User: The target is an Imm33 domain-containing immunity protein from Dysgonomonas: MHEDENWDDPSIKELTDMQKYAFVTKRAWDNNSVGYCYRENTELKIDSGWRFIFGDEDDDYLDNPDNTITKDLSEIAEWKPELKPVLGSRRGSEFEWDDEKKAYIPID

The starting antibody Fv is: VH: QVQLVQSGAEVKKPGASVKVSCKAFGYTSTYYLMHWVRQAPGQGLEWVGWILFLTGPTNYAQKFQGRVTMTRDTSISTAYMELSRLRSDDTAVYYCARGGDGLEPLAIWGQGTMVTVSS VL: DIQMTQSPSSVSASVGDRVTIACRASESISNDLNWYQQRPGKAPQLLIYAASNLQSGVPSRFSGSGSGTDFTLTINSLQPEDFATYYCQQDYKYPYTFGGGTKLEIK

Predicted starting complex, target first:
């Protein structure tokens, strides 16, 4: 199910100003597809904790920093509007793409 | 322990540019912000900006926007700060500083680089 | 920008004294306040982070307190090596800003 959060929430706007950046795999970006995403705890304030992946990357791929790019959350929302409902989710959240619903559905 | 070693002092004329380097020695990840902080003679500390060493995004204080460029070369563990269109009030010691791996408080400082701008 | 106001600008004290230095933020910064010591000719050194946490290797005579807008650095039993300038700094939001400094002179 979609989160009820929206981009006009003041807490989301404040997070965007400080928690500006997310990591996206080059595979996700180059194929214009996010099959799986999650938000982890981070030590850096500018890091939103969001990670967007294609879905088939192995650990060696993910461990190579050359396979990761940085995007701000506004770029992510523009790039994949289907992600907007989940971007306000708390740290620890996980989602996968559901082709039937055309939406990101919570895991766990 | 990580140590930061900066390039040597520079004397420049107004209108020139300067590029200061900051090389990291010791074991470190690339998941950190390298900050630059300057201090004019006899004055306090002024934040210039940061670069995310991992992927290269930058954030500059507004007064330096358009005149400062921060870059890094991950292959030699080195961050750079270039300041253009120098004027006499840019005379300062320029420090690079960073937190411990993935931490925000600036625990690790370079020795500073004196940049003198005089005609 | 968040203005950090530090007081006093200088203080003269004797070895063994207790010294307090105040730092006020122009808006709430929660506990995102760091303290640095800068000895003459040297780079700043982190003393206290997140208002009250002692950085590794810093003597226990240093302590920090406060939250919101009002913060204090305390040095108990001042030592000769504490002759330095002390800066507060907020890392709550960009741009990071420093207080104007407090120069501590030993009588």
């Amino acid at each position: 199910m979609h989160e009820d959060e929206n981009w006009d929430d003041p807490s989301i706007k404040e997070l965007t100003d400080m928690q500006k950046y997310a990591f996206v795999t080059k595979r996700a970006w180059d194929n214009n597809s996010v099959g799986y995403c999650y938000r982890e705890n981070t030590e850096l304030k500018i890091d939103s904790g969001w990670r967007f992946i294609f879905g088939d990357e192995d650990d060696d791929y993910l461990d190579n920093p050359d396979n990761t790019i940085t995007k701000d959350l506004s770029e992510i929302a523009e790039w994949k509007p289907e992600l907007k409902p989940v971007l306000g989710s708390r740290r620890g959240s996980e989602f996968e793409w559901d082709d039937e619903k055309k939406a990101y559905i919570p895991i766990d | 322990q990580v140590q930061l070693v900066q390039s040597g002092a520079e004397v420049k004329k107004p209108g020139a540019s300067v590029k200061v380097s900051c090389k990291a020695f010791g074991y470190t990840s690339t998941y950190y912000l390298m900050h630059w902080v300057r201090q004019a003679p006899g004055q306090g500390l002024e934040w210039v900006g940061w670069i995310l060493f991992l992927t290269g995004p930058t954030n500059y204080a507004q007064k330096f926007q358009g005149r400062v460029t921060m870059t890094r070369d991950t292959s030699i563990s080195t961050a750079y700060m270039e300041l253009s269109r120098l004027r006499s009030d840019d005379t300062a010691v320029y420090y690079c500083a960073r937190g411990g791996d993935g931490l925000e408080p600036l625990a690790i400082w370079g020795q500073g680089t004196m940049v003198t701008v005089s005609s | 920008d968040i203005q950090m106001t530090q007081s006093p600008s200088s203080v003269s004290a004797s070895v063994g004294d207790r010294v307090t230095i105040a730092c006020r933020a122009s808006e709430s910064i929660s506990n995102d306040l760091n303290w640095y010591q800068q000895r003459p000719g040297k780079a700043p050194q982190l003393l206290i982070y997140a208002a009250s946490n002692l950085q590794s290797g810093v003597p226990s005579r240093f302590s920090g307190s406060g939250s919101g807008t009002d913060f204090t650095l305390t040095i108990n039993s001042l030592q000769p090596e504490d002759f330095a300038t002390y800066y507060c700094q907020q890392d709550y939001k960009y741009p990071y800003t420093f207080g104007g400094g407090t120069k501590l002179e030993i009588k």

Where do they meet?

Advisor: On a patch of target strands and loops. VH W50, L52, L54 and P57 cover target Y21 and F23, VH Y31 and L33 meet the loop around target L44, and VL D32 and D91 form salt bridges with target K45. Numbering is sequential along each chain, and residues without a VH or VL label are the target's. Every structure, gain, loss and tie here is a computational estimate, not a measurement.

User: Would VH N59->Y with VL Y94->F be expected to raise or lower binding?

Advisor: Raise it, most likely, so this becomes the current lead. Without its hydroxyl, VL F94 keeps I46 but leaves M18, while VH L54 gains P65. VH 59 has no stable contact before or after, and neither swap can be credited alone.

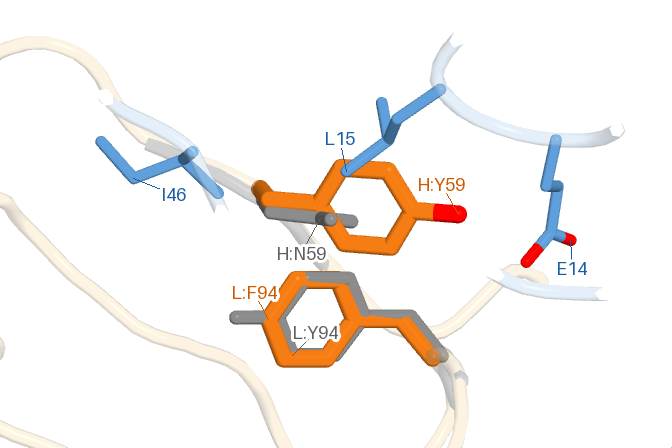
VL Y94->F and VH N59->Y near target E14, L15 and I46, with the old binder overlaid on the new pose, old side chains gray, new ones orange and target residues blue. Throughout, dashed lines are the polar contacts of just the one model drawn; only those that persist from model to model count as bonds in the text.

User: Evaluate the effect of VH M34->V and VH E104->D on affinity.

Advisor: No discernible effect is predicted, so the lead stands. The shorter VH D104 still lies against L44 and K45 and hydrogen-bonds to the K45 backbone. VH 34 stays off the target.

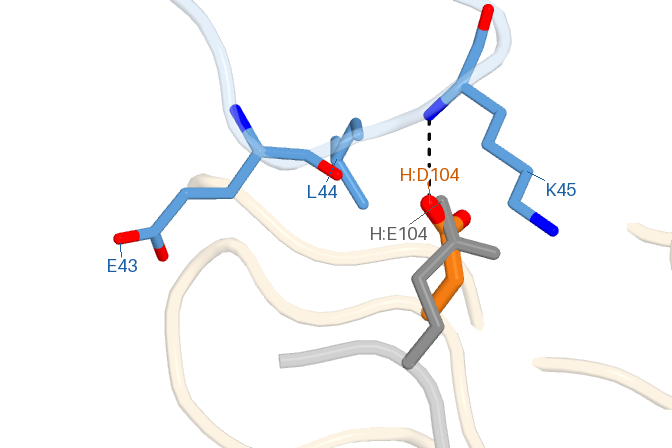
VH E104->D beside target E43, L44 and K45.

User: Would VH T55->Y and VH L103->K be worth keeping?

Advisor: Yes, predicted binding improves greatly, and both carry forward. In CDR-H2, VH Y55 trades threonine's hydrogen bond to T70 for contact with F23 and P65, keeping T68. A broad ring plausibly suits that largely nonpolar patch. However, VH 103 loses its faint contact with E43, the binder repositions, Q19 gains hydrogen bonds and VL D32 loses its salt bridge, so the cause is uncertain.

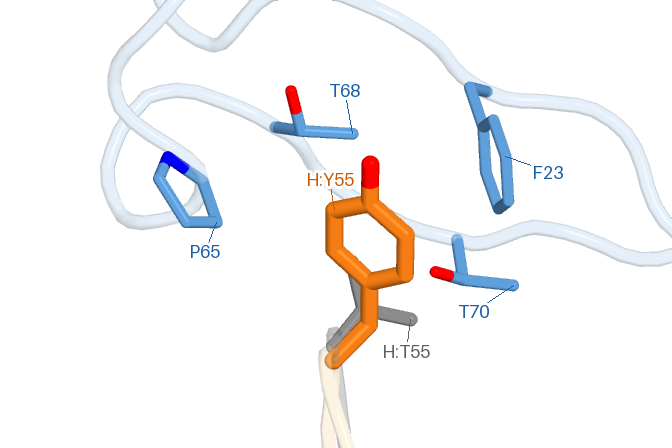
VH T55->Y among target F23, P65, T68 and T70.

User: Can a variant with VH L54->V, VH E104->D and VL F94->L out-bind the current lead?

Advisor: Yes, it is predicted to, and it takes over. VH V54 eases off P65, VL L94 leaves Q19 and only grazes I46, and VH D104 keeps glutamate's contacts. The benefit may be indirect: VH W50 now hydrogen-bonds to Y21, VH L52 also reaches Y21, and VH L33 meets L44. This model also has salt bridges from VH K103 to E43 and from VL D32 to K45.

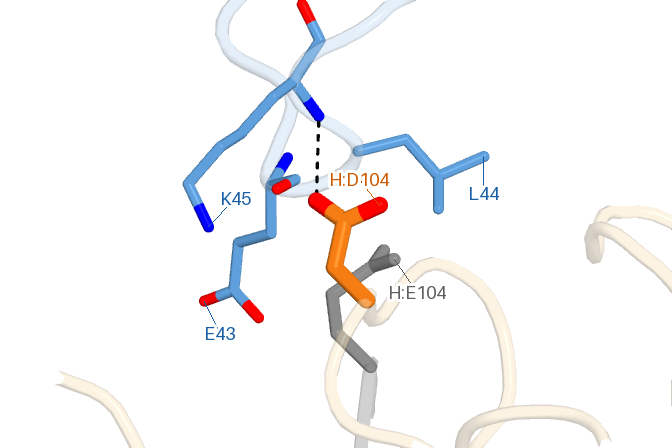
VH E104->D against target E43, L44 and K45.

User: Verdict on VH K103->R, VH D104->E and VL D32->Y?

Advisor: Strongly detrimental, as modelled. VH R103 loses the salt bridge to E43, and VL Y32 touches K45 without pairing with its charge. The binder moves, breaking the backbone hydrogen bond between VH G102 and L44. A new bridge from VH E104 to K45 apparently cannot compensate.

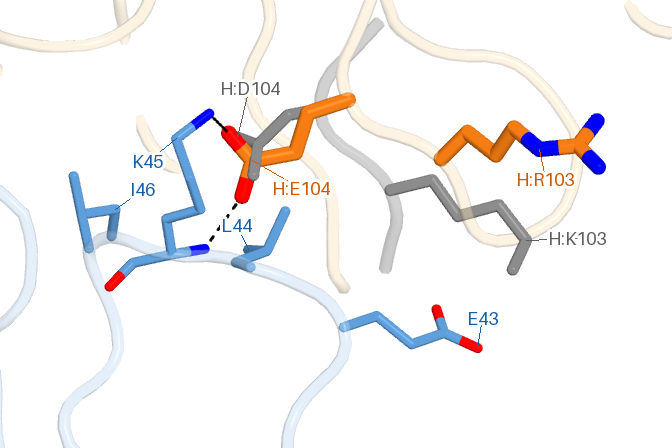
VH D104->E and VH K103->R by target E43, L44, K45 and I46.

User: With VH Y55->N and VL D32->G, is binding tightened or loosened?

Advisor: Much loosened, by the look of the prediction. VH N55 hydrogen-bonds to T70 but gives up F23, P65 and T68. VL G32 has no side chain to offer K45, although VH D104 picks up a salt bridge there. Either loss could matter.

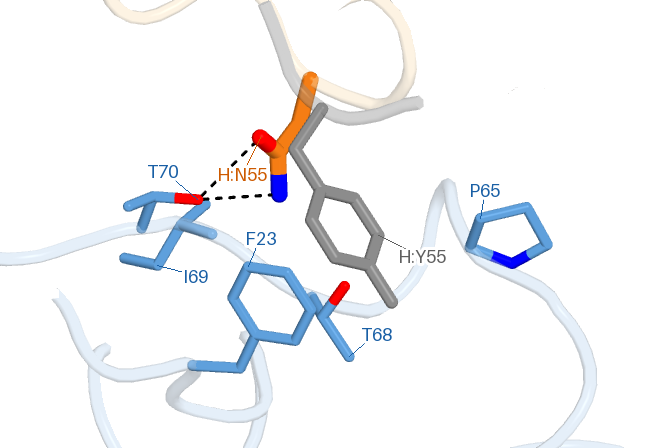
VH Y55->N near target F23, P65, T68, I69 and T70.

User: Should VH Y31->D with VH D104->E raise or lower binding?

Advisor: Lower it sharply, the prediction says. In CDR-H1, VH Y31 rests on F23 and L44 and hydrogen-bonds to D47, whereas aspartate merely brushes L44 and may be repelled by D47. VH E104 keeps its hold on the loop as the binder resettles. Since the two acids look interchangeable in step two, the lost tyrosine is the likelier cause.

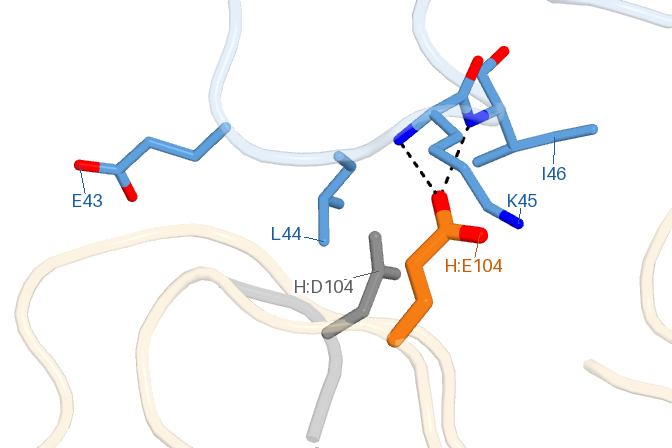
VH D104->E alongside target E43, L44, K45 and I46.

User: How do VH Y31->R and VL L94->Y affect affinity?

Advisor: Computed affinity decreases steeply. The variant cannot be placed reliably, so its contacts are unknown. The starting design accommodates VL Y94, which again points tentatively to removing the VH Y31 ring from F23 and L44.

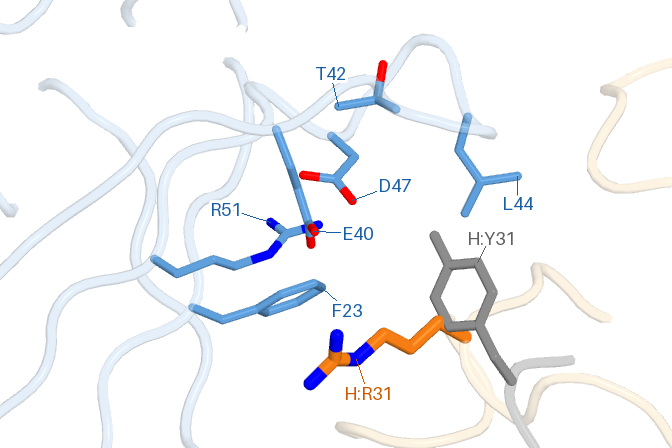
VH Y31->R with target F23, L44 and D47.

User: Are VH Y55->I and VH P57->L worth adopting?

Advisor: No, predicted binding declines. VH I55 retains F23 and T68 but misses P65, while VH L57 meets Y21 and T70 as proline does. Y21 also loses its hydrogen bond to VH W50 and its contact with VH L52, which may contribute.

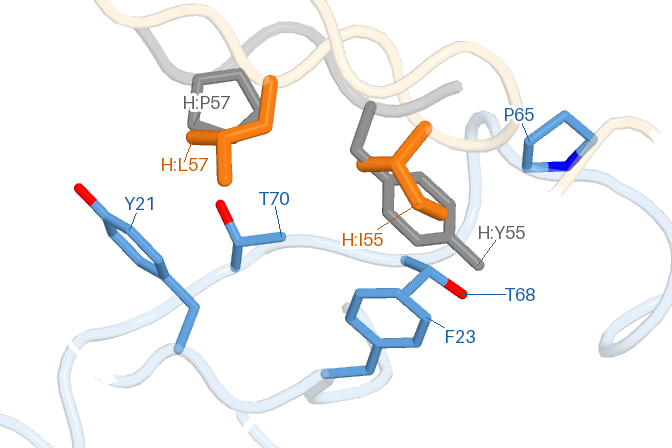
VH Y55->I and VH P57->L facing target Y21, F23, P65, T68 and T70.

User: Can VH G102->R with VH D104->G out-bind the current lead?

Advisor: No, it is predicted to fall far short, with no dependable bound arrangement. In the lead, these CDR-H3 residues hydrogen-bond to the backbone of L44 and K45. Arginine may crowd that close approach, and glycine at VH 104 removes the side chain lying against the loop.

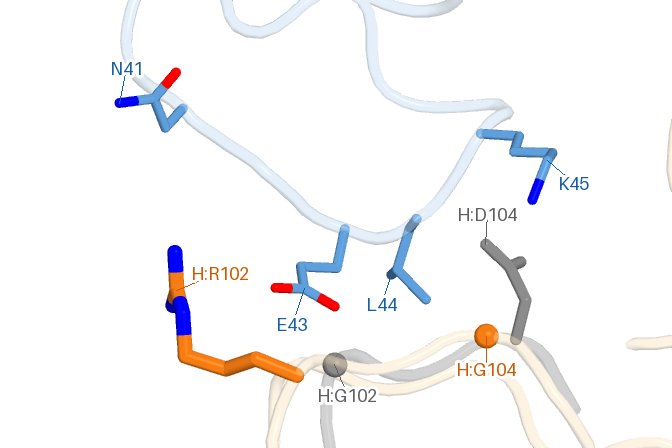
VH D104->G and VH G102->R near target N41, E43, L44 and K45.

User: Verdict on VH V54->A, VH T58->V and VL S30->N?

Advisor: Very detrimental in the prediction. VH 54 loses a light touch on P65, VH 58 still skims Y21, and VL 30 stays clear of the target. The VH W50 hydrogen bond and VH L52 contact with Y21 disappear, but the contacts do not readily explain so large a drop.

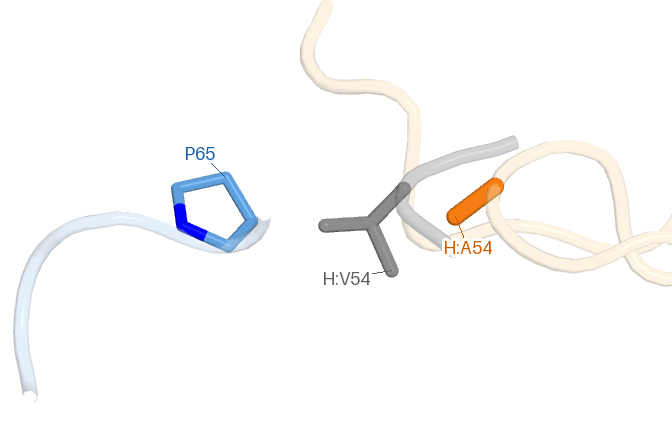
VH V54->A beside target P65.

User: Do VH W50->Y, VH L52->I and VH K103->T tighten or loosen binding?

Advisor: They are expected to loosen it considerably. VH Y50 keeps I46 but lacks tryptophan's hydrogen bond to Y21, VH I52 loses F23, and neutral VH T103 cannot form a salt bridge with E43. Both the strands and the loop lose contacts, so blame may be shared.

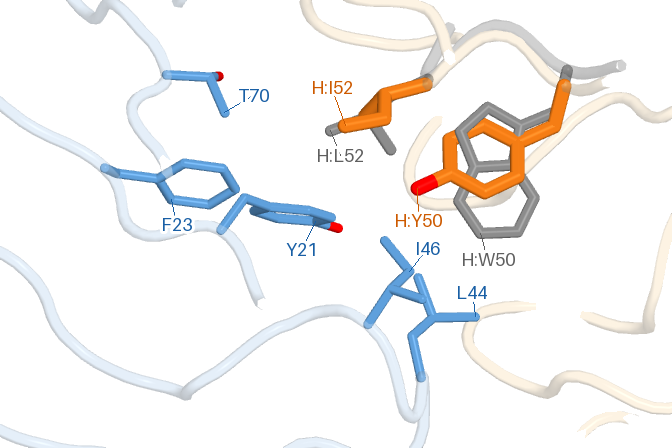
VH L52->I and VH W50->Y among target Y21, F23, L44, I46 and T70.

User: Would VH V54->L with VH Y55->T raise or lower binding?

Advisor: Neither; predicted binding is about unchanged, and the lead stays. VH T55 keeps T68 and hydrogen-bonds to T70, while the longer VH L54 takes over F23 and P65. Seemingly either neighbour can cover this patch, which cautions against crediting step three to tyrosine alone.

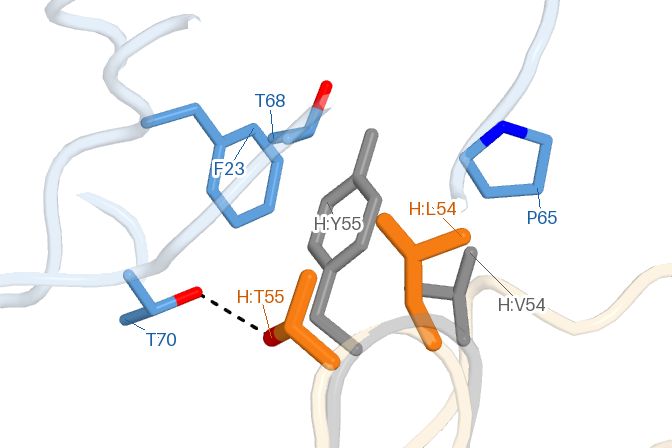
VH Y55->T and VH V54->L by target F23, P65, T68 and T70.

User: Evaluate VH Y55->I together with VH G102->L.

Advisor: Predicted affinity decreases greatly, and no trustworthy placement emerges. VH I55 still docks in step nine, so suspicion falls on added bulk at VH 102, where glycine bonds backbone to backbone with L44.

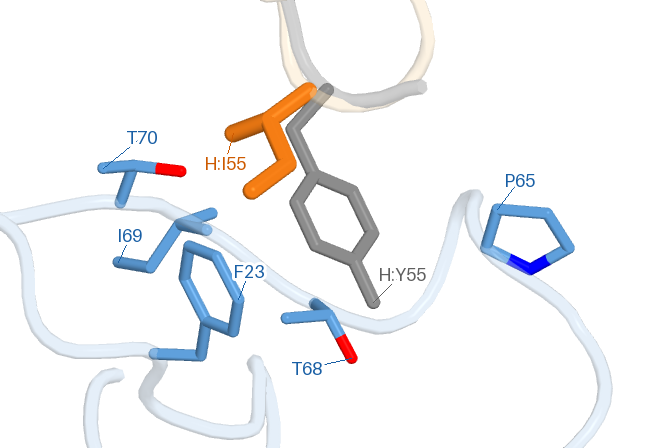
VH Y55->I overlaid on the earlier design's pose, with target F23, P65, T68, I69 and T70.

User: Would VH W50->I and VL S30->Y be worth keeping?

Advisor: No, modelled binding declines. The smaller VH I50 loses I46 and cannot hydrogen-bond to Y21. VL Y30 makes only glancing contact with W7, I12 and K13, apparently too little to make up for that.

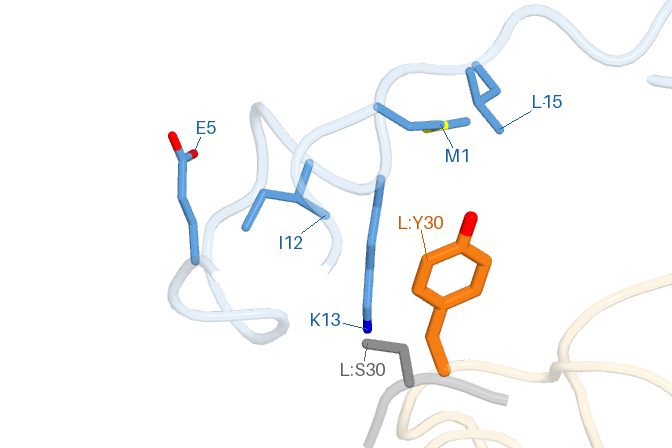
VL S30->Y near target M1, E5, I12, K13 and L15.

User: Which design comes out best overall?

Advisor: The lead from step four, predicted to bind far better than the start, with a confidently modelled interface. It carries VH L54->V, VH T55->Y, VH N59->Y, VH L103->K, VH E104->D and VL Y94->L.

Its sequence is: VH: QVQLVQSGAEVKKPGASVKVSCKAFGYTSTYYLMHWVRQAPGQGLEWVGWILFVYGPTYYAQKFQGRVTMTRDTSISTAYMELSRLRSDDTAVYYCARGGDGKDPLAIWGQGTMVTVSS VL: DIQMTQSPSSVSASVGDRVTIACRASESISNDLNWYQQRPGKAPQLLIYAASNLQSGVPSRFSGSGSGTDFTLTINSLQPEDFATYYCQQDYKLPYTFGGGTKLEIK

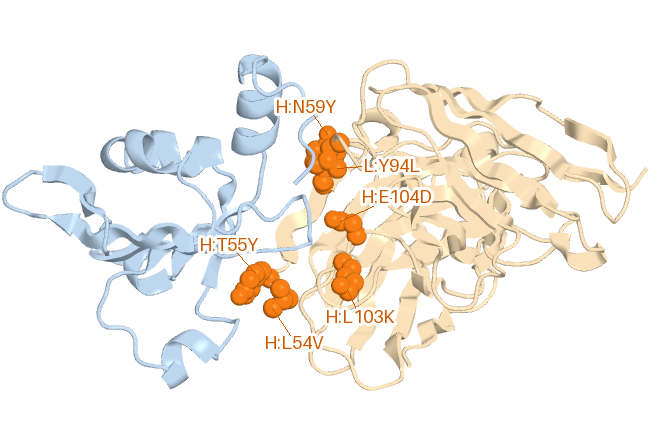
The whole final complex, with the target pale blue, the binder pale orange and side chains that differ from the start as orange spheres.

User: What does this target want from a binder?

Advisor: The predictions favor aromatic and nonpolar cover over Y21, F23, L44 and I46. VH Y31 and VH W50 supply rings that also hydrogen-bond, supported by VH L33, VH L52 and VH P57. Either tyrosine at VH 55, or leucine at VH 54 beside VH T55, can cover F23 and P65.

Along the loop, they favor complementary charges and a close backbone fit: lysine at VH 103 for E43, aspartates at VL 32 and VL 91 for K45, glycine at VH 102, and an acidic side chain at VH 104.

Because the swaps come in groups, single-position lessons remain inferences. Still, the predictions disfavor removing the rings at VH 31 or VH 50, adding bulk at VH 102, and stripping the charged partners from E43 and K45.